Target, a DUF4268 domain-containing protein from Flavobacteriales: MWLEEFKDWIIVNYPILKEDIRQSPREIAKQSIVIDFENDFEIKRFTVWDDFSCVYESIIIETEKINVLKRQEFKSIEELKVIFDYFYNN

Starting antibody Fv: VH: QVQLQETGGGLVQPGGSMKISCVTSGFDEGGDYTSWVRQSPGKGLEWVAEIREIAGRPTTYYAPSVKGRFTVSRDDSQNMVYLQMNNLRAEDTGIYYCAQYQSQLIGAAYWGQGTTVTVSS VL: DIVLTQTPLTLPVSPGQRATISCRASQSLESYGENLLNWYQQKPGQPPKLLVHAGSILASGVPARFSGSGSGTDFTLTIHPVEPEDFATYYCQQSREYPFTFGGGTKLEIK

Computed backbone of the complex, before any changes:
């Protein structure tokens, strides 16, 4: 399952996030992975589903206002990695 | 198939209080977004309140019609979301649903069957 | 608050025909290139069921005869062909900003 491959890639490339990865229960038909993280200014969430879609969102810590809220579809795990790299670092 | 379940509805006098509950069962690891939606014959569906949690930080949101009177909260150890309703009015009468969103960009995929709250003297 | 206006309030249609339901928002529902409008179906005695999100994306398990279109302030739900199980009330809902709001509903009736 490519979701597991993506999870493993996160663990290797972003080891600080290892304990912040949540995965949907196996009995749910639409599988997902959620990764919560933060920097000094924002709380961030990256969600990916097995239908080749993801959502990423952030909240400004000081104001609790939504800053980023974006949905994207992708065609490959390599494209997904690029989306995550950009979101994590910006 | 994931289903939510509301409990705690019933008859209450105007000015009274009531607490209703939603069993969320924790089926969606990314679905920390729980809303209360009510329905009355004269008003259709009305979003009432929401509790969302990201990175262990809960935030709550309320419709103007209930702000200051209703409080939404969650207890993750019991997979419960609550709606405390104070100073109830006749216009608060309706069926109260809990609903779970996986994201603000994706609508509520999971709904309970609803619990009826009747505010009548 | 964002007001959603649905038309018509009642839509009589025969099975096999096309049904078109409109939802108009008092301000744009676009955020970061996404339209934050959902469509729900509700049958008597049942909770709402999600049909469409983001203006046009079908929820899982929803038949292809349902489609959503539109952007900004004007949105449409189309059912073609209408099947007997589709007679229900349909609601649009915006999730662009709190408080989230619903349209008044459109009751799809057998003609």
């Amino acid at each position: 399952m490519w979701l597991e491959e993506f999870k493993d890639w996160i663990i290797v490339n972003y080891p600080i996030l290892k304990e912040d990865i949540r995965q949907s229960p196996r009995e749910i038909a639409k599988q997902s992975i959620v990764i919560d993280f933060e920097n000094d200014f924002e709380i961030k969430r990256f969600t990916v589903w097995d239908d080749f879609s993801c959502v990423y969102e952030s909240i400004i810590i000081e104001t609790e206002k939504i800053n980023v809220l974006k949905r994207q579809e992708f065609k490959s795990i390599e494209e997904l990695k690029v989306i995550f790299d950009y979101f994590y670092n910006n | 198939q994931v289903q939510l379940q509301e409990t705690g509805g019933g008859l209450v006098q105007p000015g009274g209080s009531m607490k209703i509950s939603c069993v969320t069962s924790g089926f969606d690891e990314g679905g920390d977004y729980t809303s209360w939606v009510r329905q009355s014959p004269g008003k259709g569906l009305e979003w009432v309140a929401e509790i969302r949690e990201i990175a262990g930080r809960p935030t709550t949101y309320y419709a103007p019609s209930v702000k200051g009177r209703f409080t939404v909260s969650r207890d993750d150890s019991q997979n419960m979301v609550y709606l405390q309703m104070n100073n109830l009015r006749a216009e608060d009468t309706g069926i109260y649903y809990c609903a779970q969103y996986q994201s603000q960009l994706i609508g509520a995929a999971y709904w309970g069957q609803g619990t009826t709250v009747t505010v009548s003297s | 608050d964002i007001v959603l206006t649905q038309t018509p309030l009642t839509l009589p249609v025969s099975p096999g025909q096309r049904a078109t339901i409109s939802c108009r928002a008092s301000q744009s529902l676009e955020s970061y290139g996404e339209n934050l409008l959902n469509w729900y179906q509700q049958k008597p005695g049942q909770p709402p069921k999600l049909l469409v999100h983001a203006g046009s994306i079908l929820a899982s398990g929803v038949p292809a005869r349902f489609s959503g279109s539109g952007s900004g302030t004007d949105f449409t739900l189309t059912i073609h062909p209408v099947e007997p199980e589709d007679f229900a009330t349909y609601y649009c809902q915006q999730s662009r900003e709190y408080p989230f709001t619903f349209g008044g509903g459109t009751k799809l009736e057998i003609k």

The site lies mostly on strands, where hydrophobic I43, W49, V55, I59, V68 and L69 mix with charged R22, E38, R45, E57, K70 and R71. Binder residues carry H: or L: for the heavy or light chain, and target residues have no prefix. Numbering is sequential along each chain. All structures and binding changes here come from computation, with nothing measured in the lab.

Problem: What does H:I106->V + L:L36->N do to the starting design?

Solution: Predicted binding is essentially unchanged, so neither is kept. In CDR-H3, the smaller valine still packs against W49. In CDR-L1, asparagine gives up most of leucine's contact with L69. New hydrogen bonds from H:Q102 to S32 and W49 may offset that loss.

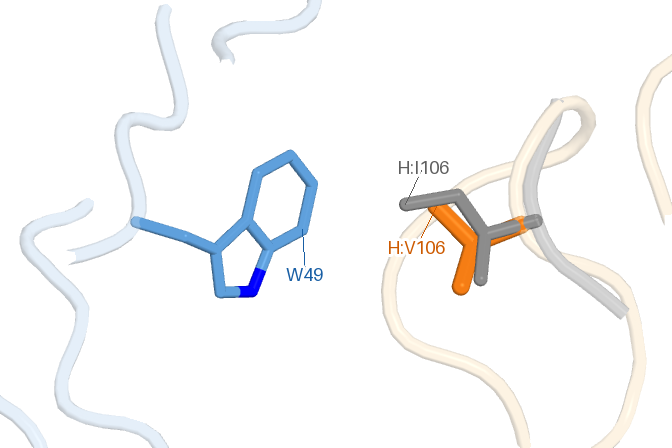
H:I106->V beside W49, with the old side chain gray, the new one orange and the target blue. The close-ups each come from a single predicted structure, whose polar contacts are dashed; only those that persist from model to model count as bonds in the text.

Problem: How does H:E53->L + L:E97->D fare?

Solution: Predicted affinity is higher, and this becomes the current lead. H:53 in CDR-H2 bonds to R45 through its backbone, which leucine can do as well as glutamate. L:97 in CDR-L3 makes no lasting contact either way. H:Y33 gains a hydrogen bond to R45, but neither substitution can be credited alone.

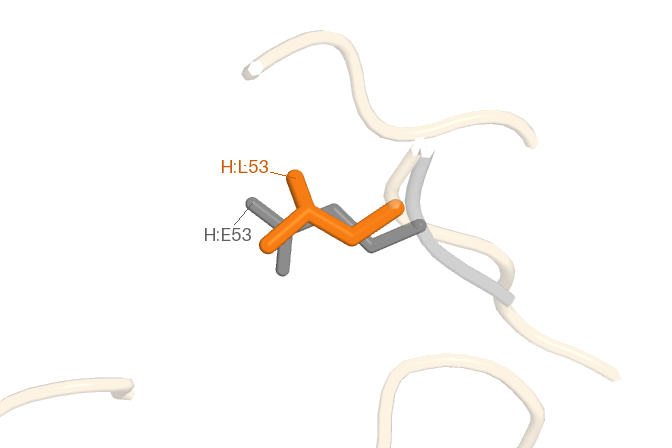
H:E53->L, with no target residue near enough to draw.

Problem: What follows from H:I54->V + H:I106->F?

Solution: The pair is predicted to be neutral and is dropped. Valine in CDR-H2 keeps I43 and R45 and adds D36, while the larger phenylalanine reaches V55 as well as W49. H:Y33 and H:A55 lose packing, which perhaps cancels the gains.

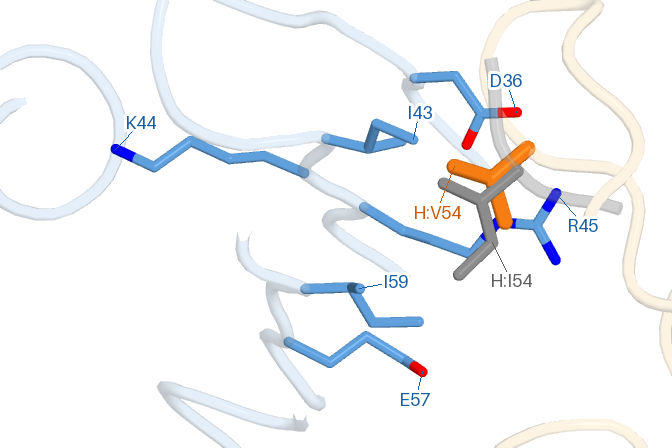
H:I54->V among D36, I43, K44, R45, E57 and I59.

Problem: What is the effect of H:I54->L + H:L105->I?

Solution: It comes out level in the prediction, and the current lead stays. H:L54 trades I43 for I59 while retaining R45. In CDR-H3, H:I105 meets V55, L69, K70 and R71 just as leucine does. Both spots seem to tolerate a reshaped hydrophobic side chain.

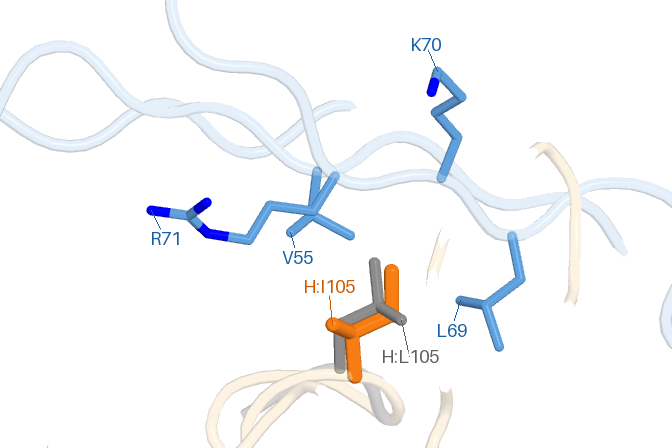
H:L105->I with V55, L69, K70 and R71.

Problem: How does H:I106->L + L:S31->N compare?

Solution: Predicted binding is improved, and both join the current lead. Leucine rests on W49 as isoleucine did. In CDR-L1, serine only grazes L69, whereas the longer asparagine hydrogen-bonds to its backbone. That bond is a plausible contributor, though the substitutions arrive together and H:S103 also gains a bond to E57.

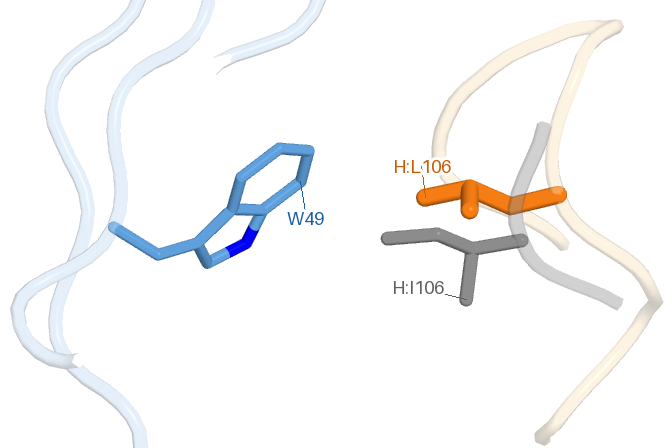
H:I106->L next to W49.

Problem: What does L:L36->Q do alone?

Solution: It is predicted to be deleterious and is discarded. Glutamine still lies against L69, but L:N31 loses its backbone partner there and H:Q102 leaves W49. A polar amide may suit L69 less well than leucine, although asparagine was tolerated in the paired change of round 1.

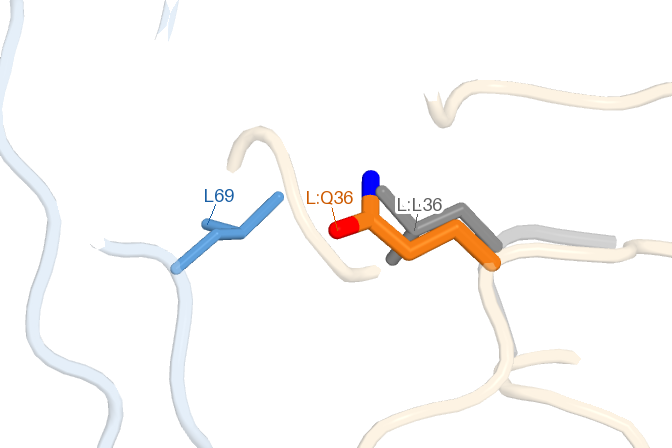
L:L36->Q beside L69.

Problem: What happens with L:Y32->K + L:I57->G?

Solution: The variant comes out behind in the prediction and is set aside. Lysine in CDR-L1 keeps V68, but its backbone no longer bonds to K70. Glycine in CDR-L2 has no side chain to replace isoleucine against R71. Either loss could matter, as could extra positive charge near K70.

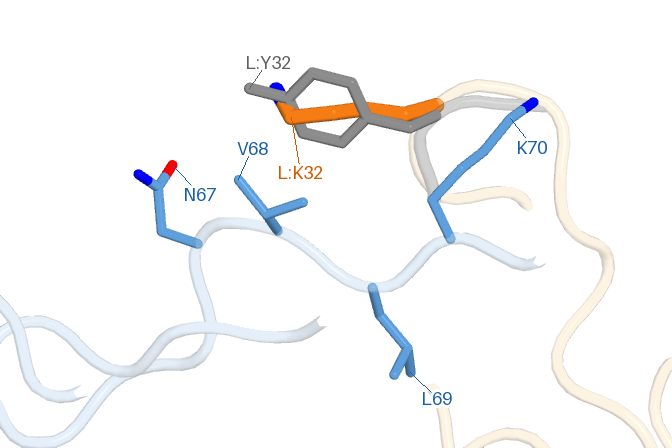
L:Y32->K with N67, V68, L69 and K70.

Problem: Where does L:Y32->F + L:L36->R land?

Solution: Predicted affinity is lower, so the current lead holds. Phenylalanine contacts V68 and L69 but lacks the bond to K70. Arginine packs against L69 and bonds to its backbone, while L:N31 loses its own bond there. As in round 6, replacing L:L36 may unsettle that neighbour.

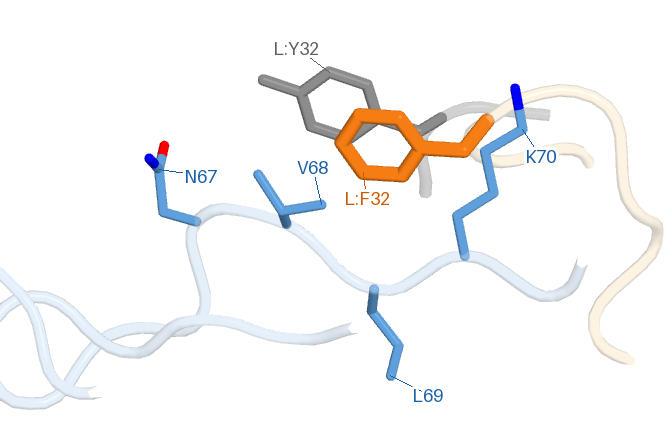
L:Y32->F with N67, V68, L69 and K70.

Problem: What does H:R52->G change?

Solution: Predicted binding is reduced, and arginine stays. Its long side chain in CDR-H2 lies against I59, whereas glycine makes no stable contact, and H:T59 also comes away from E64. New CDR-H3 contacts apparently fail to make up for this lost packing.

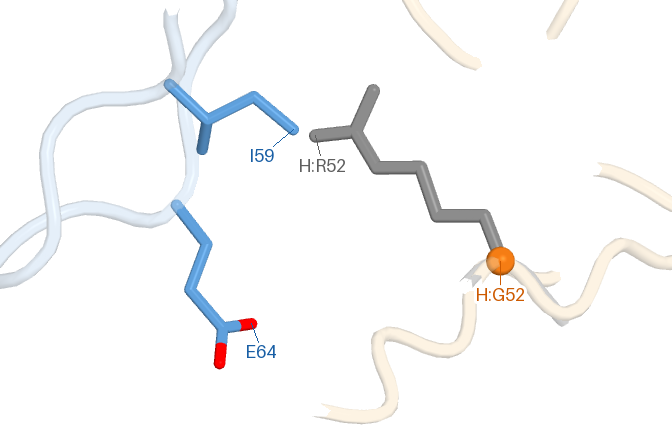
H:R52->G near I59 and E64.

Problem: How does L:E34->D affect the design?

Solution: The substitution is predicted to be neutral and is not adopted. The shorter acid in CDR-L1 loses the salt bridge and packing with K70, but still contacts R71 and bonds to its backbone. The salt bridge therefore seems dispensable here, perhaps because packing is gained elsewhere.

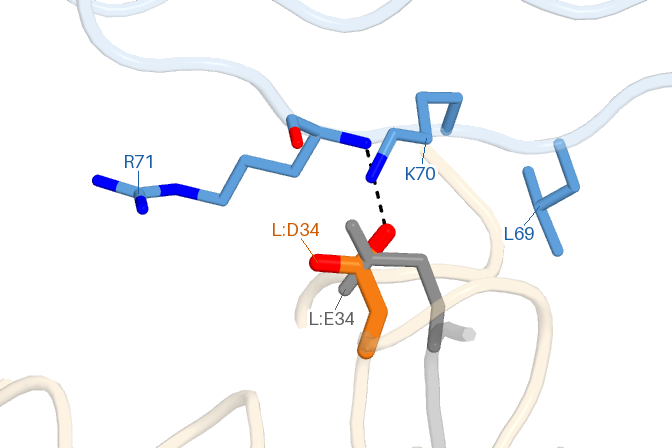
L:E34->D with L69, K70 and R71.

Problem: What comes of H:G30->M + L:I57->W?

Solution: The pair falls behind in the prediction and is dropped. Methionine in CDR-H1 contacts S24 and V34, where glycine only brushed V34. Tryptophan keeps isoleucine's contact with R71, and H:Q102 leaves W49. The contacts give no clear explanation, but added bulk brings no predicted benefit here.

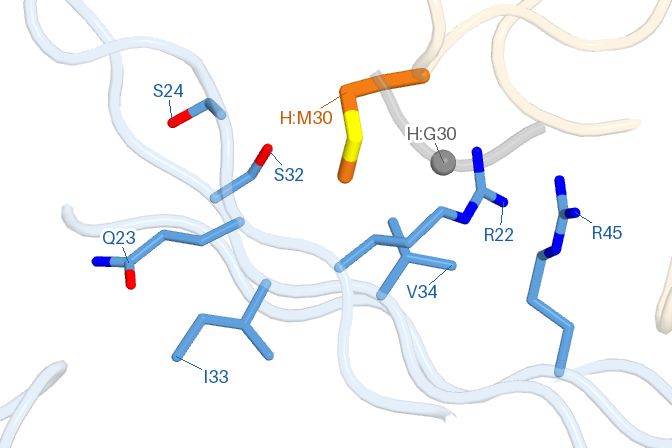
H:G30->M near R22, S24, S32, V34 and R45.

Problem: How does H:D32->V + L:Y32->L perform?

Solution: Predicted binding is about the same, and the current lead remains. Valine in CDR-H1 forfeits the salt bridge to R22 and scarcely reaches R45. Leucine contacts V68 and L69 without the bond to K70, so losing that bond need not be decisive. New packing near the heavy chain's start, against R22, P25 and I28, may compensate.

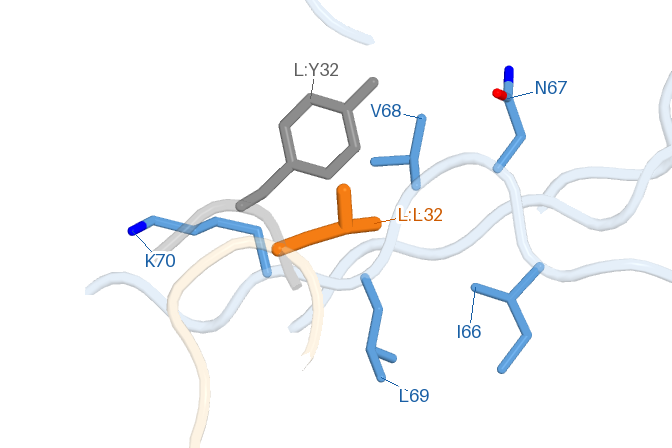
L:Y32->L with I66, N67, V68, L69 and K70.

Problem: What does H:Q102->F + H:S103->L do in CDR-H3?

Solution: Predicted affinity is lower, and neither is kept. Phenylalanine loses glutamine's contact with W49 and finds no steady replacement. Leucine swaps serine's hydrogen bond to E57 for packing on V55. H:Q104 and H:L105 both leave L69, suggesting that the loop accommodates this bulkier pair poorly.

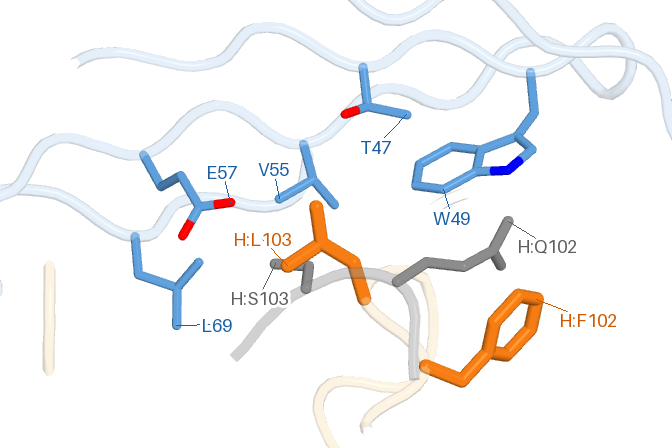
H:S103->L + H:Q102->F with T47, W49, V55, E57 and L69.

Problem: And H:S103->P on its own?

Solution: It comes out ahead in the prediction and becomes the current lead. Proline also gives up the E57 bond, but packs against W49, and the binder shifts its pose. H:Q104 and H:L105 leave L69 here too, while H:F27 gains S24 and P25 and H:E29 bonds to S32. Proline's ring may fix the loop in a shape that favors this new fit.

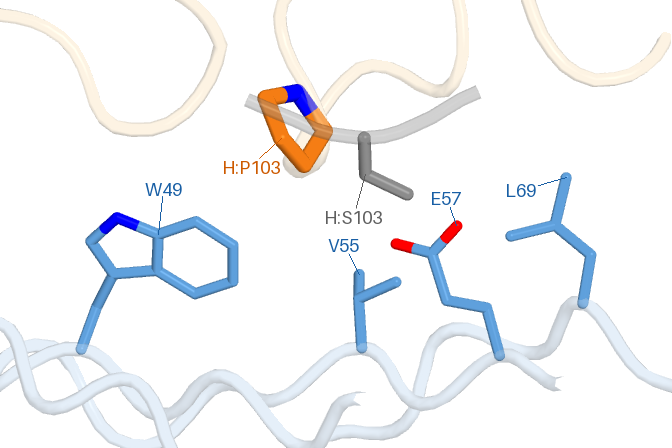
H:S103->P with W49, V55, E57 and L69.

Problem: What is the result of L:N31->E?

Solution: Predicted affinity is far lower, so asparagine stays. In the shifted pose it bonds to the backbone of N67 and L69 and packs against V68, and glutamate retains none of this. An amide can donate hydrogen bonds to backbone carbonyls, whereas a carboxylate cannot, which probably explains the drop.

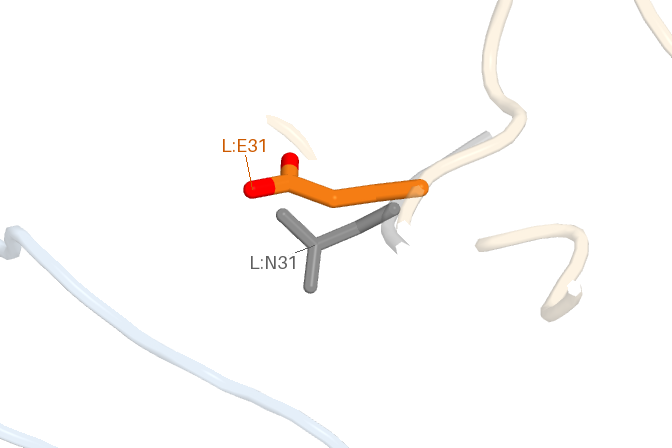
L:N31->E, with the old binder overlaid on the new pose and no target residue near enough to draw.

Problem: How does H:Q104->S turn out?

Solution: The change is predicted to be deleterious and is discarded. Glutamine in CDR-H3 now hydrogen-bonds to K30, D51 and S53. Serine keeps the W49 contact and makes a backbone bond to R71, but seems too short for that polar cluster. H:F27 also loses S24, P25 and I28.

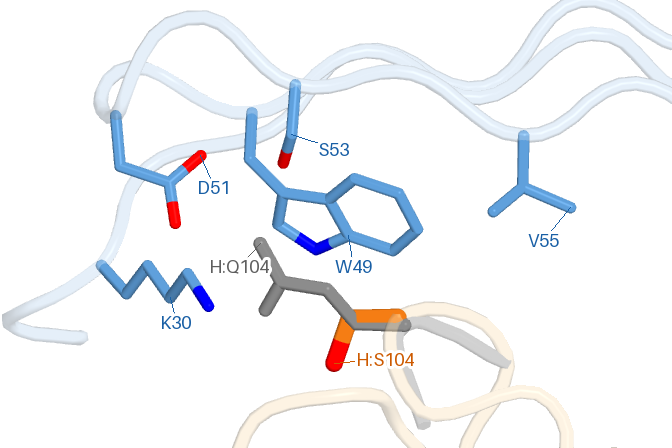
H:Q104->S with K30, W49, D51, S53 and V55.

Problem: What does H:L106->K do?

Solution: Predicted binding is greatly reduced, and leucine stays. Since the shift, it sits against V55, L69 and R71. Lysine contacts L69 and K70 instead, and H:Q104 loses its bond to K30. A positive charge probably fits badly on a hydrophobic patch bordered by basic residues, while the earlier hydrophobic replacements were tolerated.

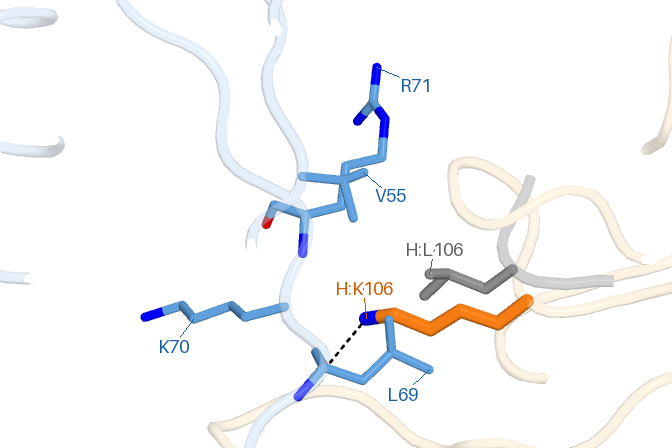
H:L106->K with V55, L69, K70 and R71.

The best design is the round 14 lead, carrying H:E53->L + H:S103->P + H:I106->L + L:S31->N + L:E97->D. It comes out far ahead of the start in the prediction, with a confidently modelled interface.

Its sequence: VH: QVQLQETGGGLVQPGGSMKISCVTSGFDEGGDYTSWVRQSPGKGLEWVAEIRLIAGRPTTYYAPSVKGRFTVSRDDSQNMVYLQMNNLRAEDTGIYYCAQYQPQLLGAAYWGQGTTVTVSS VL: DIVLTQTPLTLPVSPGQRATISCRASQSLENYGENLLNWYQQKPGQPPKLLVHAGSILASGVPARFSGSGSGTDFTLTIHPVEPEDFATYYCQQSRDYPFTFGGGTKLEIK

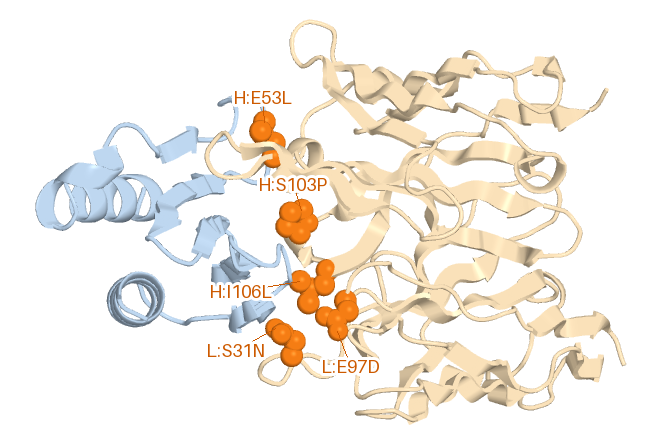
The whole complex, with the target pale blue, the binder pale orange and the changed side chains as orange spheres.

For this target, the predictions favor proline at H:103 against W49, a hydrophobic H:106 over V55 and L69, and leucine at L:36 against L69. They also favor well-placed amides: asparagine at L:31 for the backbone of N67 and L69, and glutamine at H:104 for K30, D51 and S53. Arginine at H:52 supplies packing on I59. H:Y33 bonding to R45 and E57, a hydrophobic H:54 beside R45, and the H:R57 salt bridge to E38 extend the modelled interface, while the salt bridges of H:D32 and L:E34 appear more negotiable.

The predictions argue most strongly against glutamate at L:31 and lysine at H:106. They also disfavor shortening H:104, stripping H:52 to glycine and putting a long polar side chain at L:36. Paired changes give weaker grounds for keeping isoleucine at L:57 and avoiding bulk at both H:102 and H:103.